Scientist: An asparagine in a loop of biotrophy-associated secreted protein 4, from Pyricularia, sits at the center of the site facing this antibody Fv. Residues are numbered sequentially along each chain, with HC marking the heavy chain and LC the light.

The target sequence is MQLSFSAIAILLAFAVNHATADSHQNLVCVRTYPDNNSAENLEATRCACDWLKKNGKCDDCTIWENRLCHSDAKSLDGNEFEDACVRKCPNLGATGSSIPPA

The starting design is VH: EVQLVQSGAEVKKPGESLRISCKGSGYDFTDYVITWVRQMPGKGLEWMGRIVPKYSLINYSPSFQGHVTISADKSISTAYLQWSSLKASDTAMYYCARIDLYSDPFADYWGQGTLVTVSS VL: DIQMTQSPSSLSASVGDRVTITCRASQSIDDKLNWYQQKPGKAPKLLIYAADTLQSGVPSRFSGSGSGTDFTLTISSLQPEDFATYYCQQVYNPENYTFGQGTKVEIK

Co-folded model of the target and the binder:
Amino acid sequence: MQLSFSAIAILLAFAVNHATADSHQNLVCVRTYPDNNSAENLEATRCACDWLKKNGKCDDCTIWENRLCHSDAKSLDGNEFEDACVRKCPNLGATGSSIPPA
Amino acid sequence: EVQLVQSGAEVKKPGESLRISCKGSGYDFTDYVITWVRQMPGKGLEWMGRIVPKYSLINYSPSFQGHVTISADKSISTAYLQWSSLKASDTAMYYCARIDLYSDPFADYWGQGTLVTVSS
Amino acid sequence: DIQMTQSPSSLSASVGDRVTITCRASQSIDDKLNWYQQKPGKAPKLLIYAADTLQSGVPSRFSGSGSGTDFTLTISSLQPEDFATYYCQQVYNPENYTFGQGTKVEIK
């Protein structure tokens, strides 16, 4: 069920459409609730960001604004980041990912 | 070798405070969630809450919210369970256990338990 | 909150018997269910996680099955060391990892 909501959360993150396959500078993990409201999930974002850096998926990733995972090199793969939010860091409650508002 | 070593048994009176500890060794403490489990005499296991020390994220079972405090000190790989005012109904065995932060949640290693006795 | 109901609360069985314990969740928890064994005076021991994955070092006579709301722990041929209390635990909601009430397996 949570993984099904991750697919739905990918669709919510699709508000930026082609983001899941693209490289990004900024991403956040999110939790999407049954009423379709979403909230940024900082702890999952930190965990996913750290995981990607530790595993060679984003060498320059770091947390900016105590809120989002940032890569100057635009090295954040949308699919890998979302997988990290939901499956690599499963104990933190994220259901997907999103491009954070400016 | 992975170990979780809990502080020793406690005999207390109602209204007293208490902090018990769970020290992890043989692994990177910050890669794990620490959970606390109560077992009243002759009863089953009750999930009390957890801490993710890396992020200082704490969750409590509704039954324990406001009654206990969970904390950790990453520098000494130790988690704590604390009461500000014990009740006789707090008499129980208390276990800590670890859960890998980066995998499906399961408690693979457990502390030996801390028996807390609260009596007049 | 997700309630976990085990059946039976206790059972008596002989060495060599096939033992089945069930656990029911009050809502779907996918495969996010663990099984633990506890002997008197000892900490719980993990047997199975993710509903059907056997923990390293656990004898193959233990197996788990199920998904959604209905889960089963099976001991294919009960051994003397298997007399214990067994608990299921849902780990679907990281904010409250509730246990079932336990099933005591006794000899005779």

Colleague: That asparagine is N91, in the target's C89 to G93 loop, beside helical residues including E43, R46 and C47. Residue numbers without HC or LC belong to the target. Every structure and outcome here is computed, and none is measured.

Scientist: The first step is HC R50S+Y102L. What happens?

Colleague: HC R50, in CDR-H2, hydrogen bonds to the N91 backbone, while HC Y102, in CDR-H3, rests against C47 and C89. The variant ranks far worse, with no reliable binding geometry. A long hydrogen bond donor and an aromatic ring disappear together, so neither loss can be singled out.

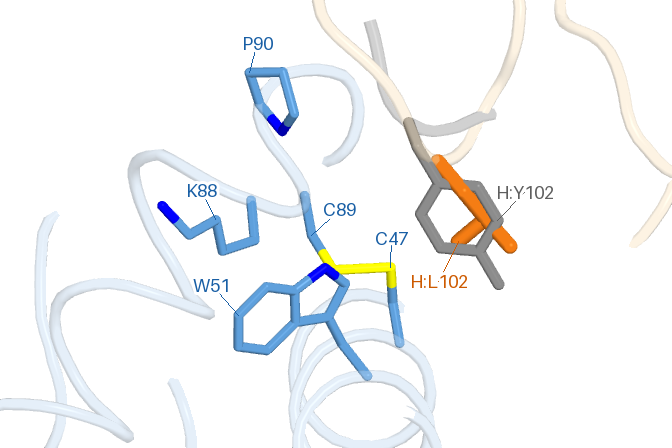
HC Y102L near C47, W51, K88, C89 and P90, with the old side chain gray, the new one orange and target residues blue. Throughout, dashed lines are the polar contacts of just the one model drawn; the description keeps to bonds found in a majority of the models.

Scientist: What about HC D100M, in CDR-H3?

Colleague: HC D100 makes a backbone hydrogen bond with N91. Predicted binding is much weaker, and the placement becomes uncertain. Methionine has the same backbone atoms, so the aspartate side chain may help hold the loop in shape.

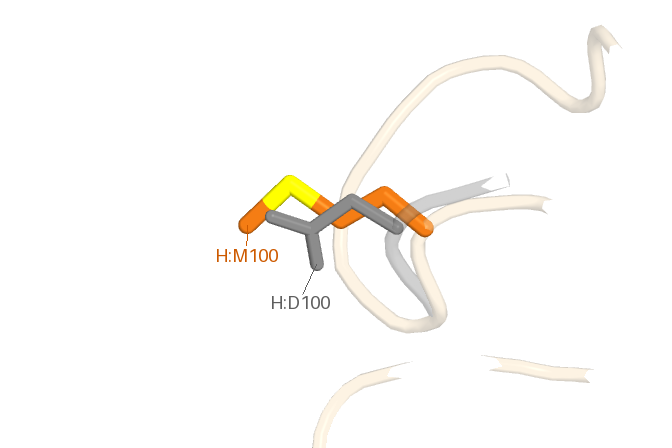
HC D100M, with no target residue close enough to draw.

Scientist: And HC Y55E?

Colleague: HC Y55, in CDR-H2, lies against E43, R46, C47 and L92 and hydrogen bonds to the C47 backbone. This substitution is expected to reduce affinity, and no dependable pose emerges. Glutamate probably cannot replace the broad ring, and it brings negative charge near E43 and D50.

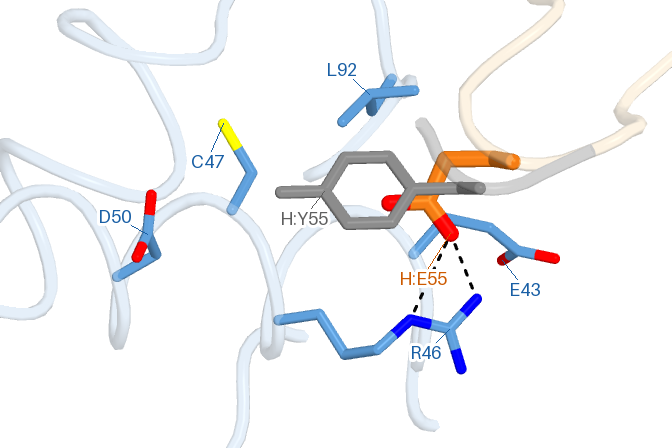
HC Y55E with E43, R46, C47, D50 and L92.

Scientist: How does HC Y55K+D104I fare?

Colleague: It replaces that same tyrosine along with a CDR-H3 aspartate that grazes P90. Predicted affinity decreases sharply, and the complex is poorly defined. Losing the ring could contribute, as could removing a charge from CDR-H3.

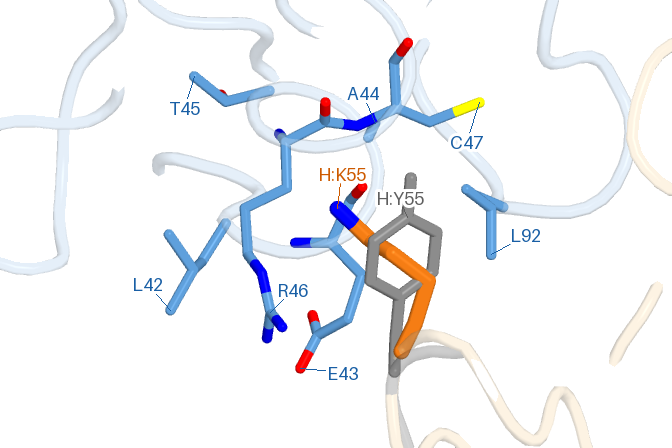
HC Y55K laid onto the earlier design's pose, with target residues L42 through C47 and L92.

Scientist: Next is HC Y55E+S103K.

Colleague: Besides the tyrosine, this changes HC S103, another CDR-H3 residue with a backbone hydrogen bond to N91. The pair is far inferior by the score and has no trustworthy pose. The drop exceeds that of HC Y55E alone, suggesting that a long, charged lysine fits poorly near N91.

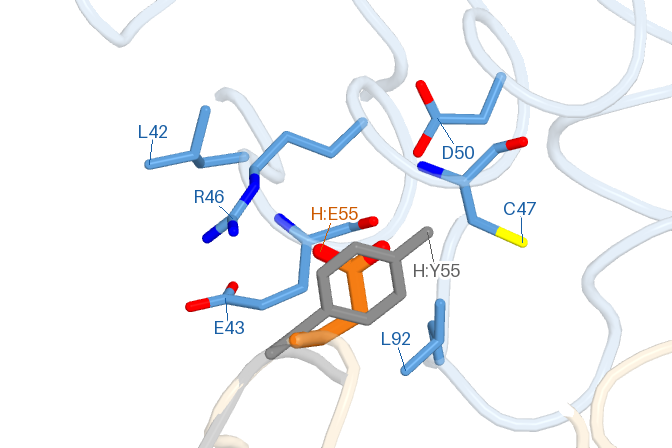
HC Y55E laid onto the earlier design's pose, with L42, E43, R46, C47, D50 and L92.

Scientist: What does HC V33I do, in CDR-H1?

Colleague: The valine only brushes N91. The variant ranks better and becomes the parent sequence. Isoleucine sits snugly against N91, its extra carbon probably closing a small gap.

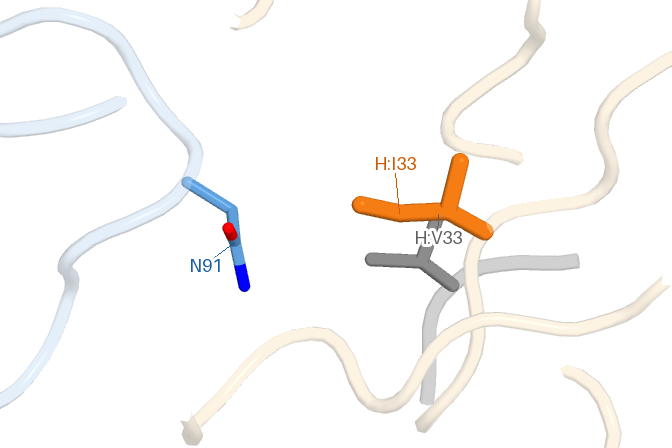
HC V33I beside N91.

Scientist: And HC P105D on that parent?

Colleague: This CDR-H3 proline has marginal contact with N91. Predicted binding is far weaker, with no convincing arrangement of the complex. Proline restricts the backbone, so aspartate may loosen the loop that presents several hydrogen bonds to N91.

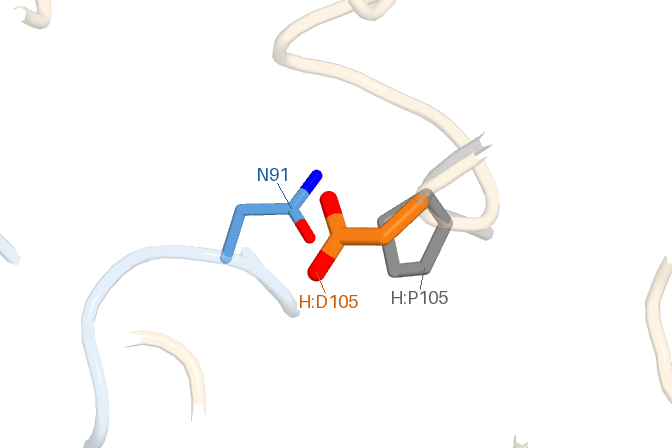
HC P105D laid onto the earlier design's pose, beside N91.

Scientist: What follows from HC Y55F+S103V?

Colleague: In this parent the tyrosine still covers E43, R46, C47 and L92, and the serine's backbone still bonds to N91. The variant ranks much worse and cannot be placed reliably. The ring survives, but two hydroxyls go and valine adds branching to CDR-H3; either substitution could be responsible.

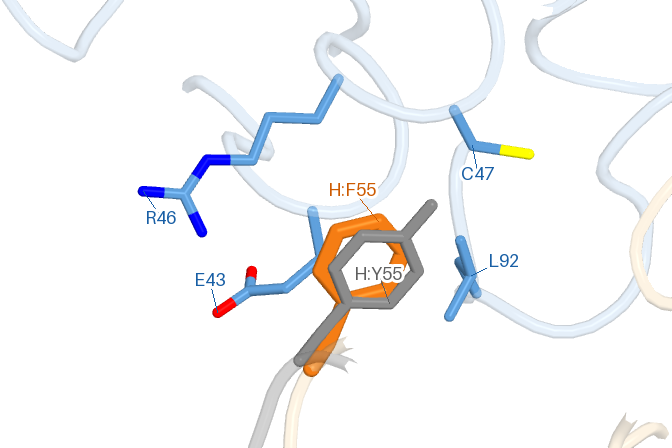
HC Y55F with E43, R46, C47 and L92.

Scientist: How about HC L57M, in CDR-H2?

Colleague: The leucine here just skims L92. Predicted affinity decreases. Yet methionine contacts both E43 and L92, HC Y55 gains a hydrogen bond to D50, and HC Y102 gains contact with C89. These additions do not explain the decline, though methionine's flexibility may carry a cost.

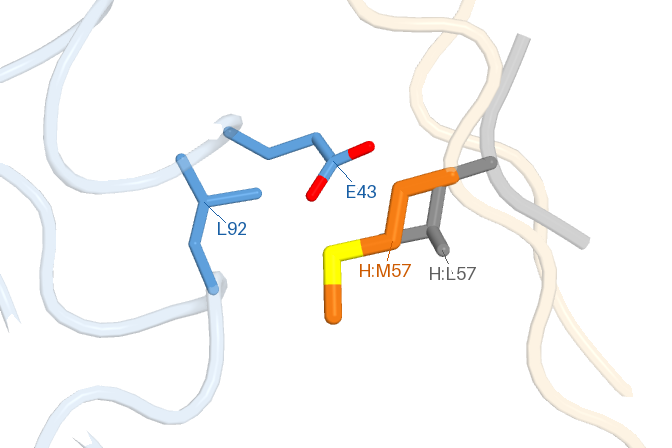
HC L57M with E43 and L92.

Scientist: Then comes HC Y55M.

Colleague: This replaces the ring spanning E43, R46, C47 and L92. It is expected to reduce affinity greatly, and the pose is unresolved. With glutamate also faring poorly, the position seems to need tyrosine's flat shape, its hydroxyl or both.

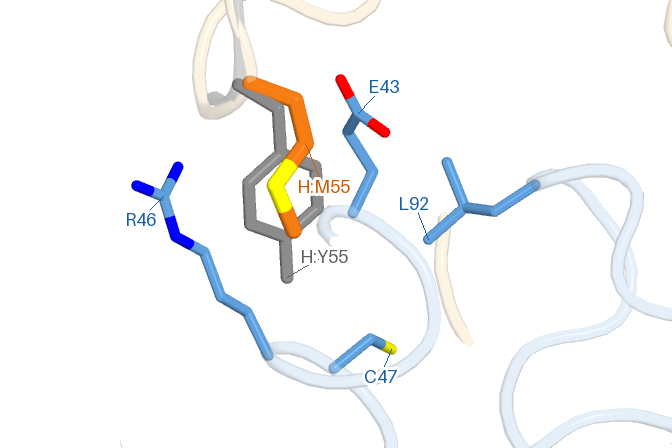
HC Y55M with E43, R46, C47 and L92.

Scientist: What about HC Y102L by itself?

Colleague: In the parent sequence this tyrosine leans on C47. Predicted binding is much weaker, without a well-defined pose. Leucine probably covers too little of the surface around the cysteine. This substitution could suffice to explain the first step, although HC R50S may also have mattered.

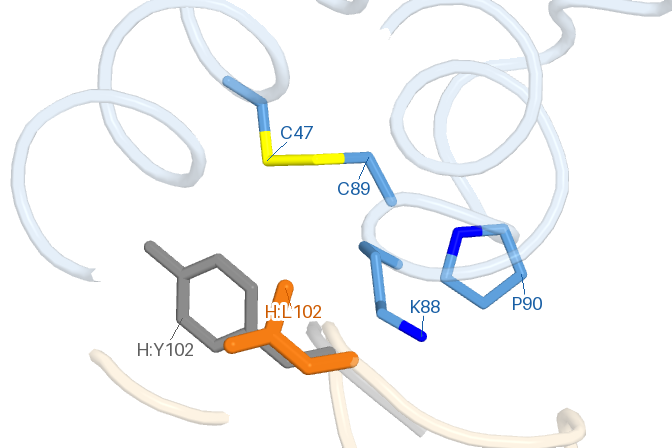
HC Y102L with C47, K88, C89 and P90.

Scientist: On the light chain, how does LC Y97I do?

Colleague: This CDR-L3 tyrosine hydrogen bonds to N91 in the starting design but only grazes it in the parent sequence. The variant is superior by the score and is carried forward with HC V33I. Isoleucine makes no consistent target contact, so the benefit is presumably indirect, perhaps through how the neighboring loops settle.

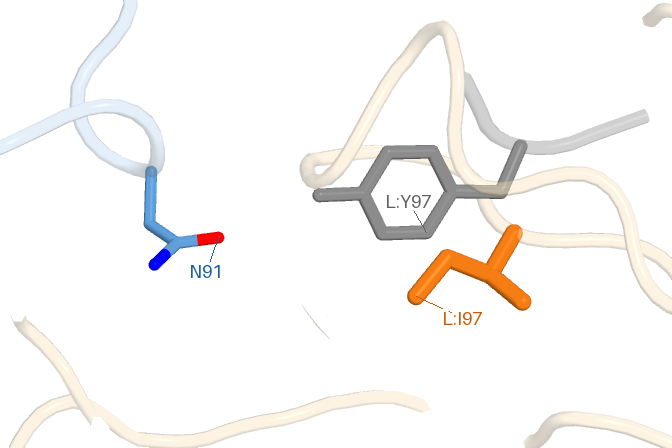
LC Y97I near N91.

Scientist: And HC V52L, in CDR-H2?

Colleague: The valine makes light contact with L92. The substitution ranks worse. Leucine presses more fully against L92, so contact alone does not account for the result; the larger side chain may strain its surroundings in this version of the loop.

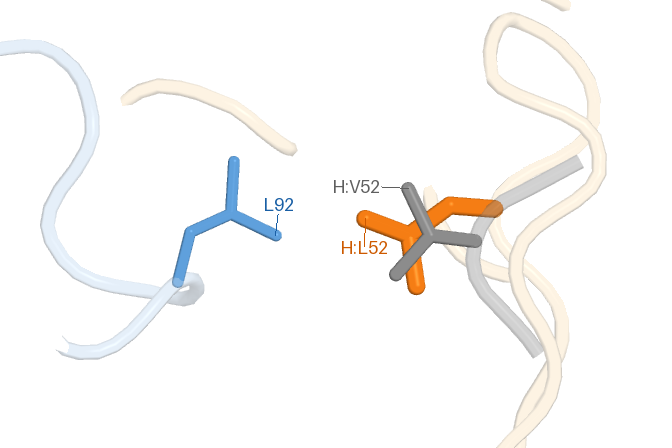
HC V52L beside L92.

Scientist: What happens with LC E95Q?

Colleague: This CDR-L3 glutamate forms a salt bridge with R31, on a target strand. Predicted affinity decreases. Glutamine hydrogen bonds to E43 instead, which apparently does not make up for the lost charge pair.

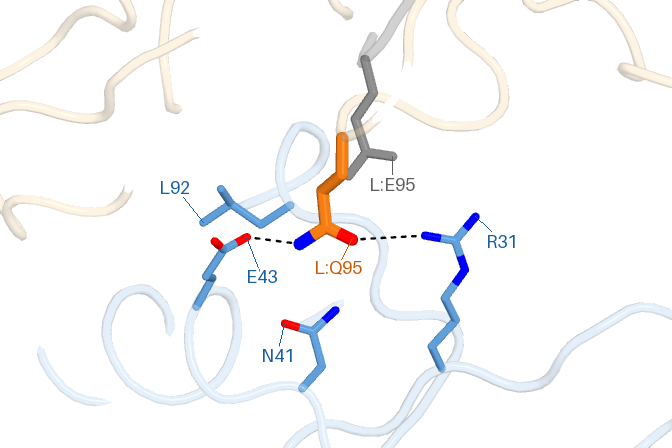
LC E95Q with R31, N41, E43 and L92.

Scientist: How does HC L101W compare?

Colleague: This CDR-H3 leucine nestles against C47 and L92 while its backbone bonds to N91. Tryptophan is far inferior by the score and leaves the placement in doubt. Its bulk probably exceeds the space between the target's helix and loop.

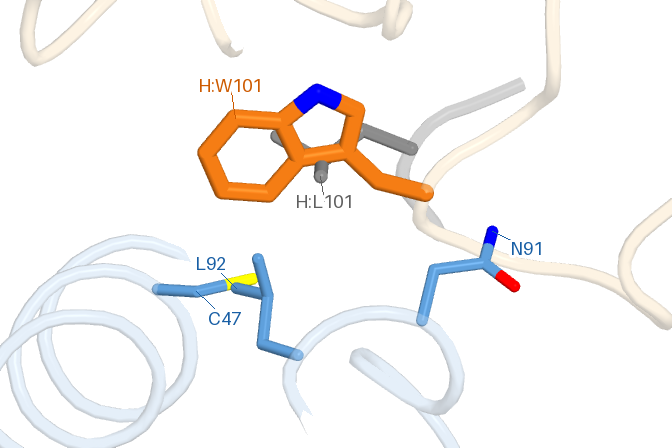
HC L101W with C47, N91 and L92.

Scientist: And HC I33L?

Colleague: The isoleucine lies against N91. The variant ranks about the same, so the parent sequence keeps isoleucine. Leucine maintains the contact, suggesting that size matters more here than where the side chain branches.

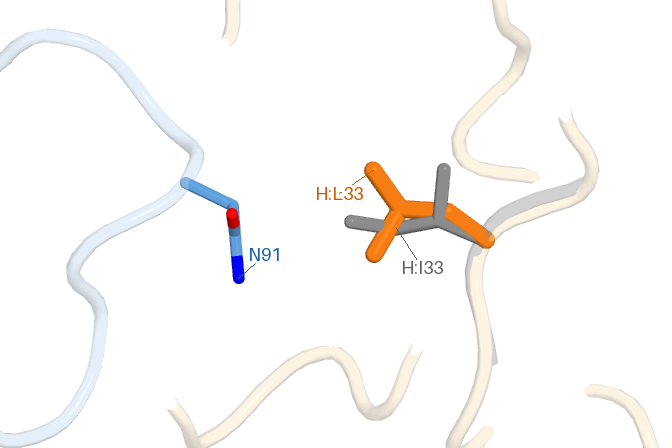
HC I33L beside N91, with the old binder laid onto the new pose.

Scientist: What does HC R50H do?

Colleague: The arginine supplies a hydrogen bond to the N91 backbone. Predicted binding is weaker. Histidine has no stable target contact, probably because it is too short to reach the same partner.

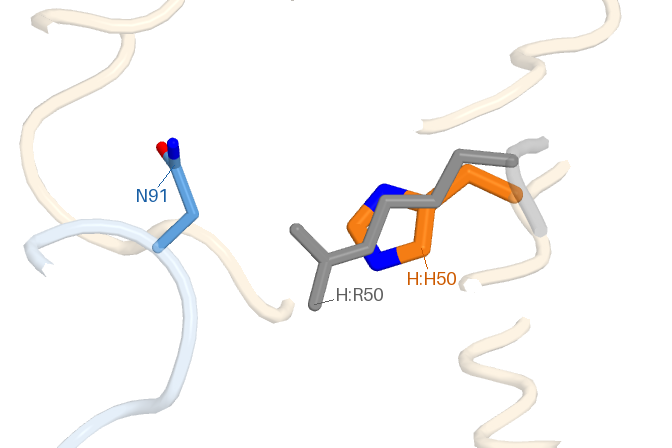
HC R50H near N91.

Scientist: What about HC V52L+P53D?

Colleague: The valine lightly touches L92, and the neighboring proline has no lasting target contact. Together the substitutions are expected to enhance affinity, giving a new parent sequence. Leucine only brushes L92 and aspartate stays off the target, but HC Y55 gains a backbone hydrogen bond with R46. Since HC V52L alone ranks worse, HC P53D makes the difference in this pairing, perhaps by letting CDR-H2 adjust. Its effect without the leucine is unknown.

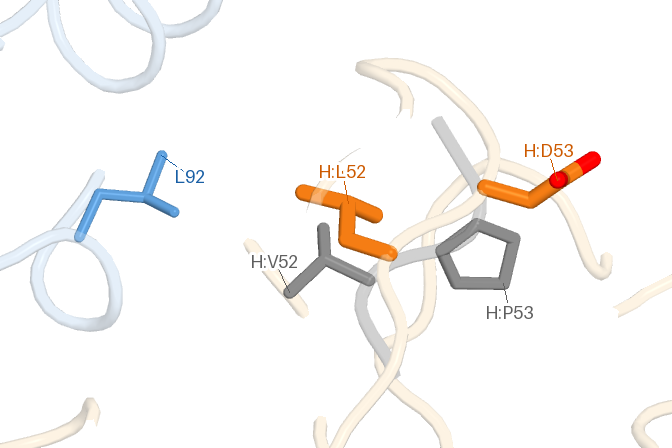
HC V52L+P53D with L92.

Scientist: Which design is best overall?

Colleague: The one combining HC V33I+V52L+P53D with LC Y97I. It ranks far better than the start, although its predicted interface is only moderately confident and real binding is unknown.

Its sequence is VH: EVQLVQSGAEVKKPGESLRISCKGSGYDFTDYIITWVRQMPGKGLEWMGRILDKYSLINYSPSFQGHVTISADKSISTAYLQWSSLKASDTAMYYCARIDLYSDPFADYWGQGTLVTVSS VL: DIQMTQSPSSLSASVGDRVTITCRASQSIDDKLNWYQQKPGKAPKLLIYAADTLQSGVPSRFSGSGSGTDFTLTISSLQPEDFATYYCQQVYNPENITFGQGTKVEIK

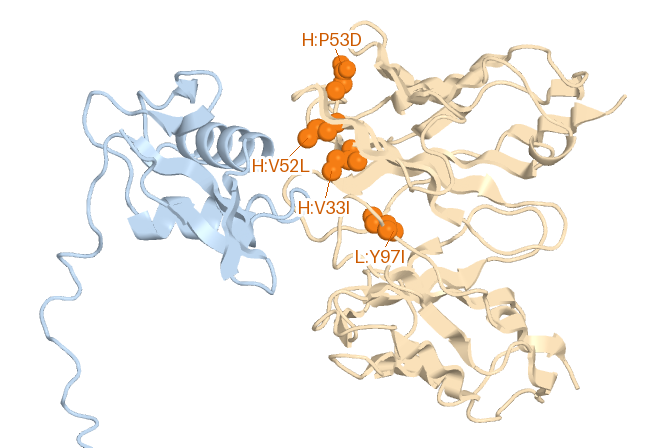
The final complex, with the target pale blue, the binder pale orange and side chains differing from the start as orange spheres.

Scientist: So what does this target want from a binder?

Colleague: The predictions favor a close fit around N91. The backbones of HC D100, L101 and S103 hydrogen bond to it, long HC R50 reaches its backbone, and isoleucine or leucine at HC 33 sits alongside. LC P94 also contacts N91 and G93. Keeping HC D100 and P105 is favored, probably to preserve the shape of CDR-H3.

Around C47, they favor two tyrosines and a leucine. In the final model, HC Y55 covers R46 and C47 and hydrogen bonds to both and to D50. HC Y102 meets C47, W51 and C89, while HC L101 fits against C47 and L92. Nearby, leucine is preferred to methionine at HC 57, against E43.

At the edges, they favor a negative charge at LC 95 for R31. HC D31 also pairs with the target's K54, though HC K54 puts a like charge nearby, and neither is varied. Isoleucine is preferred to tyrosine at LC 97, and leucine at HC 52 is favored only alongside HC D53.

The predictions argue against nonaromatic replacements for the two central tyrosines, a bulky ring at HC 101, a shorter side chain at HC 50 and neutralizing LC E95. They also caution against judging a substitution by added contacts alone.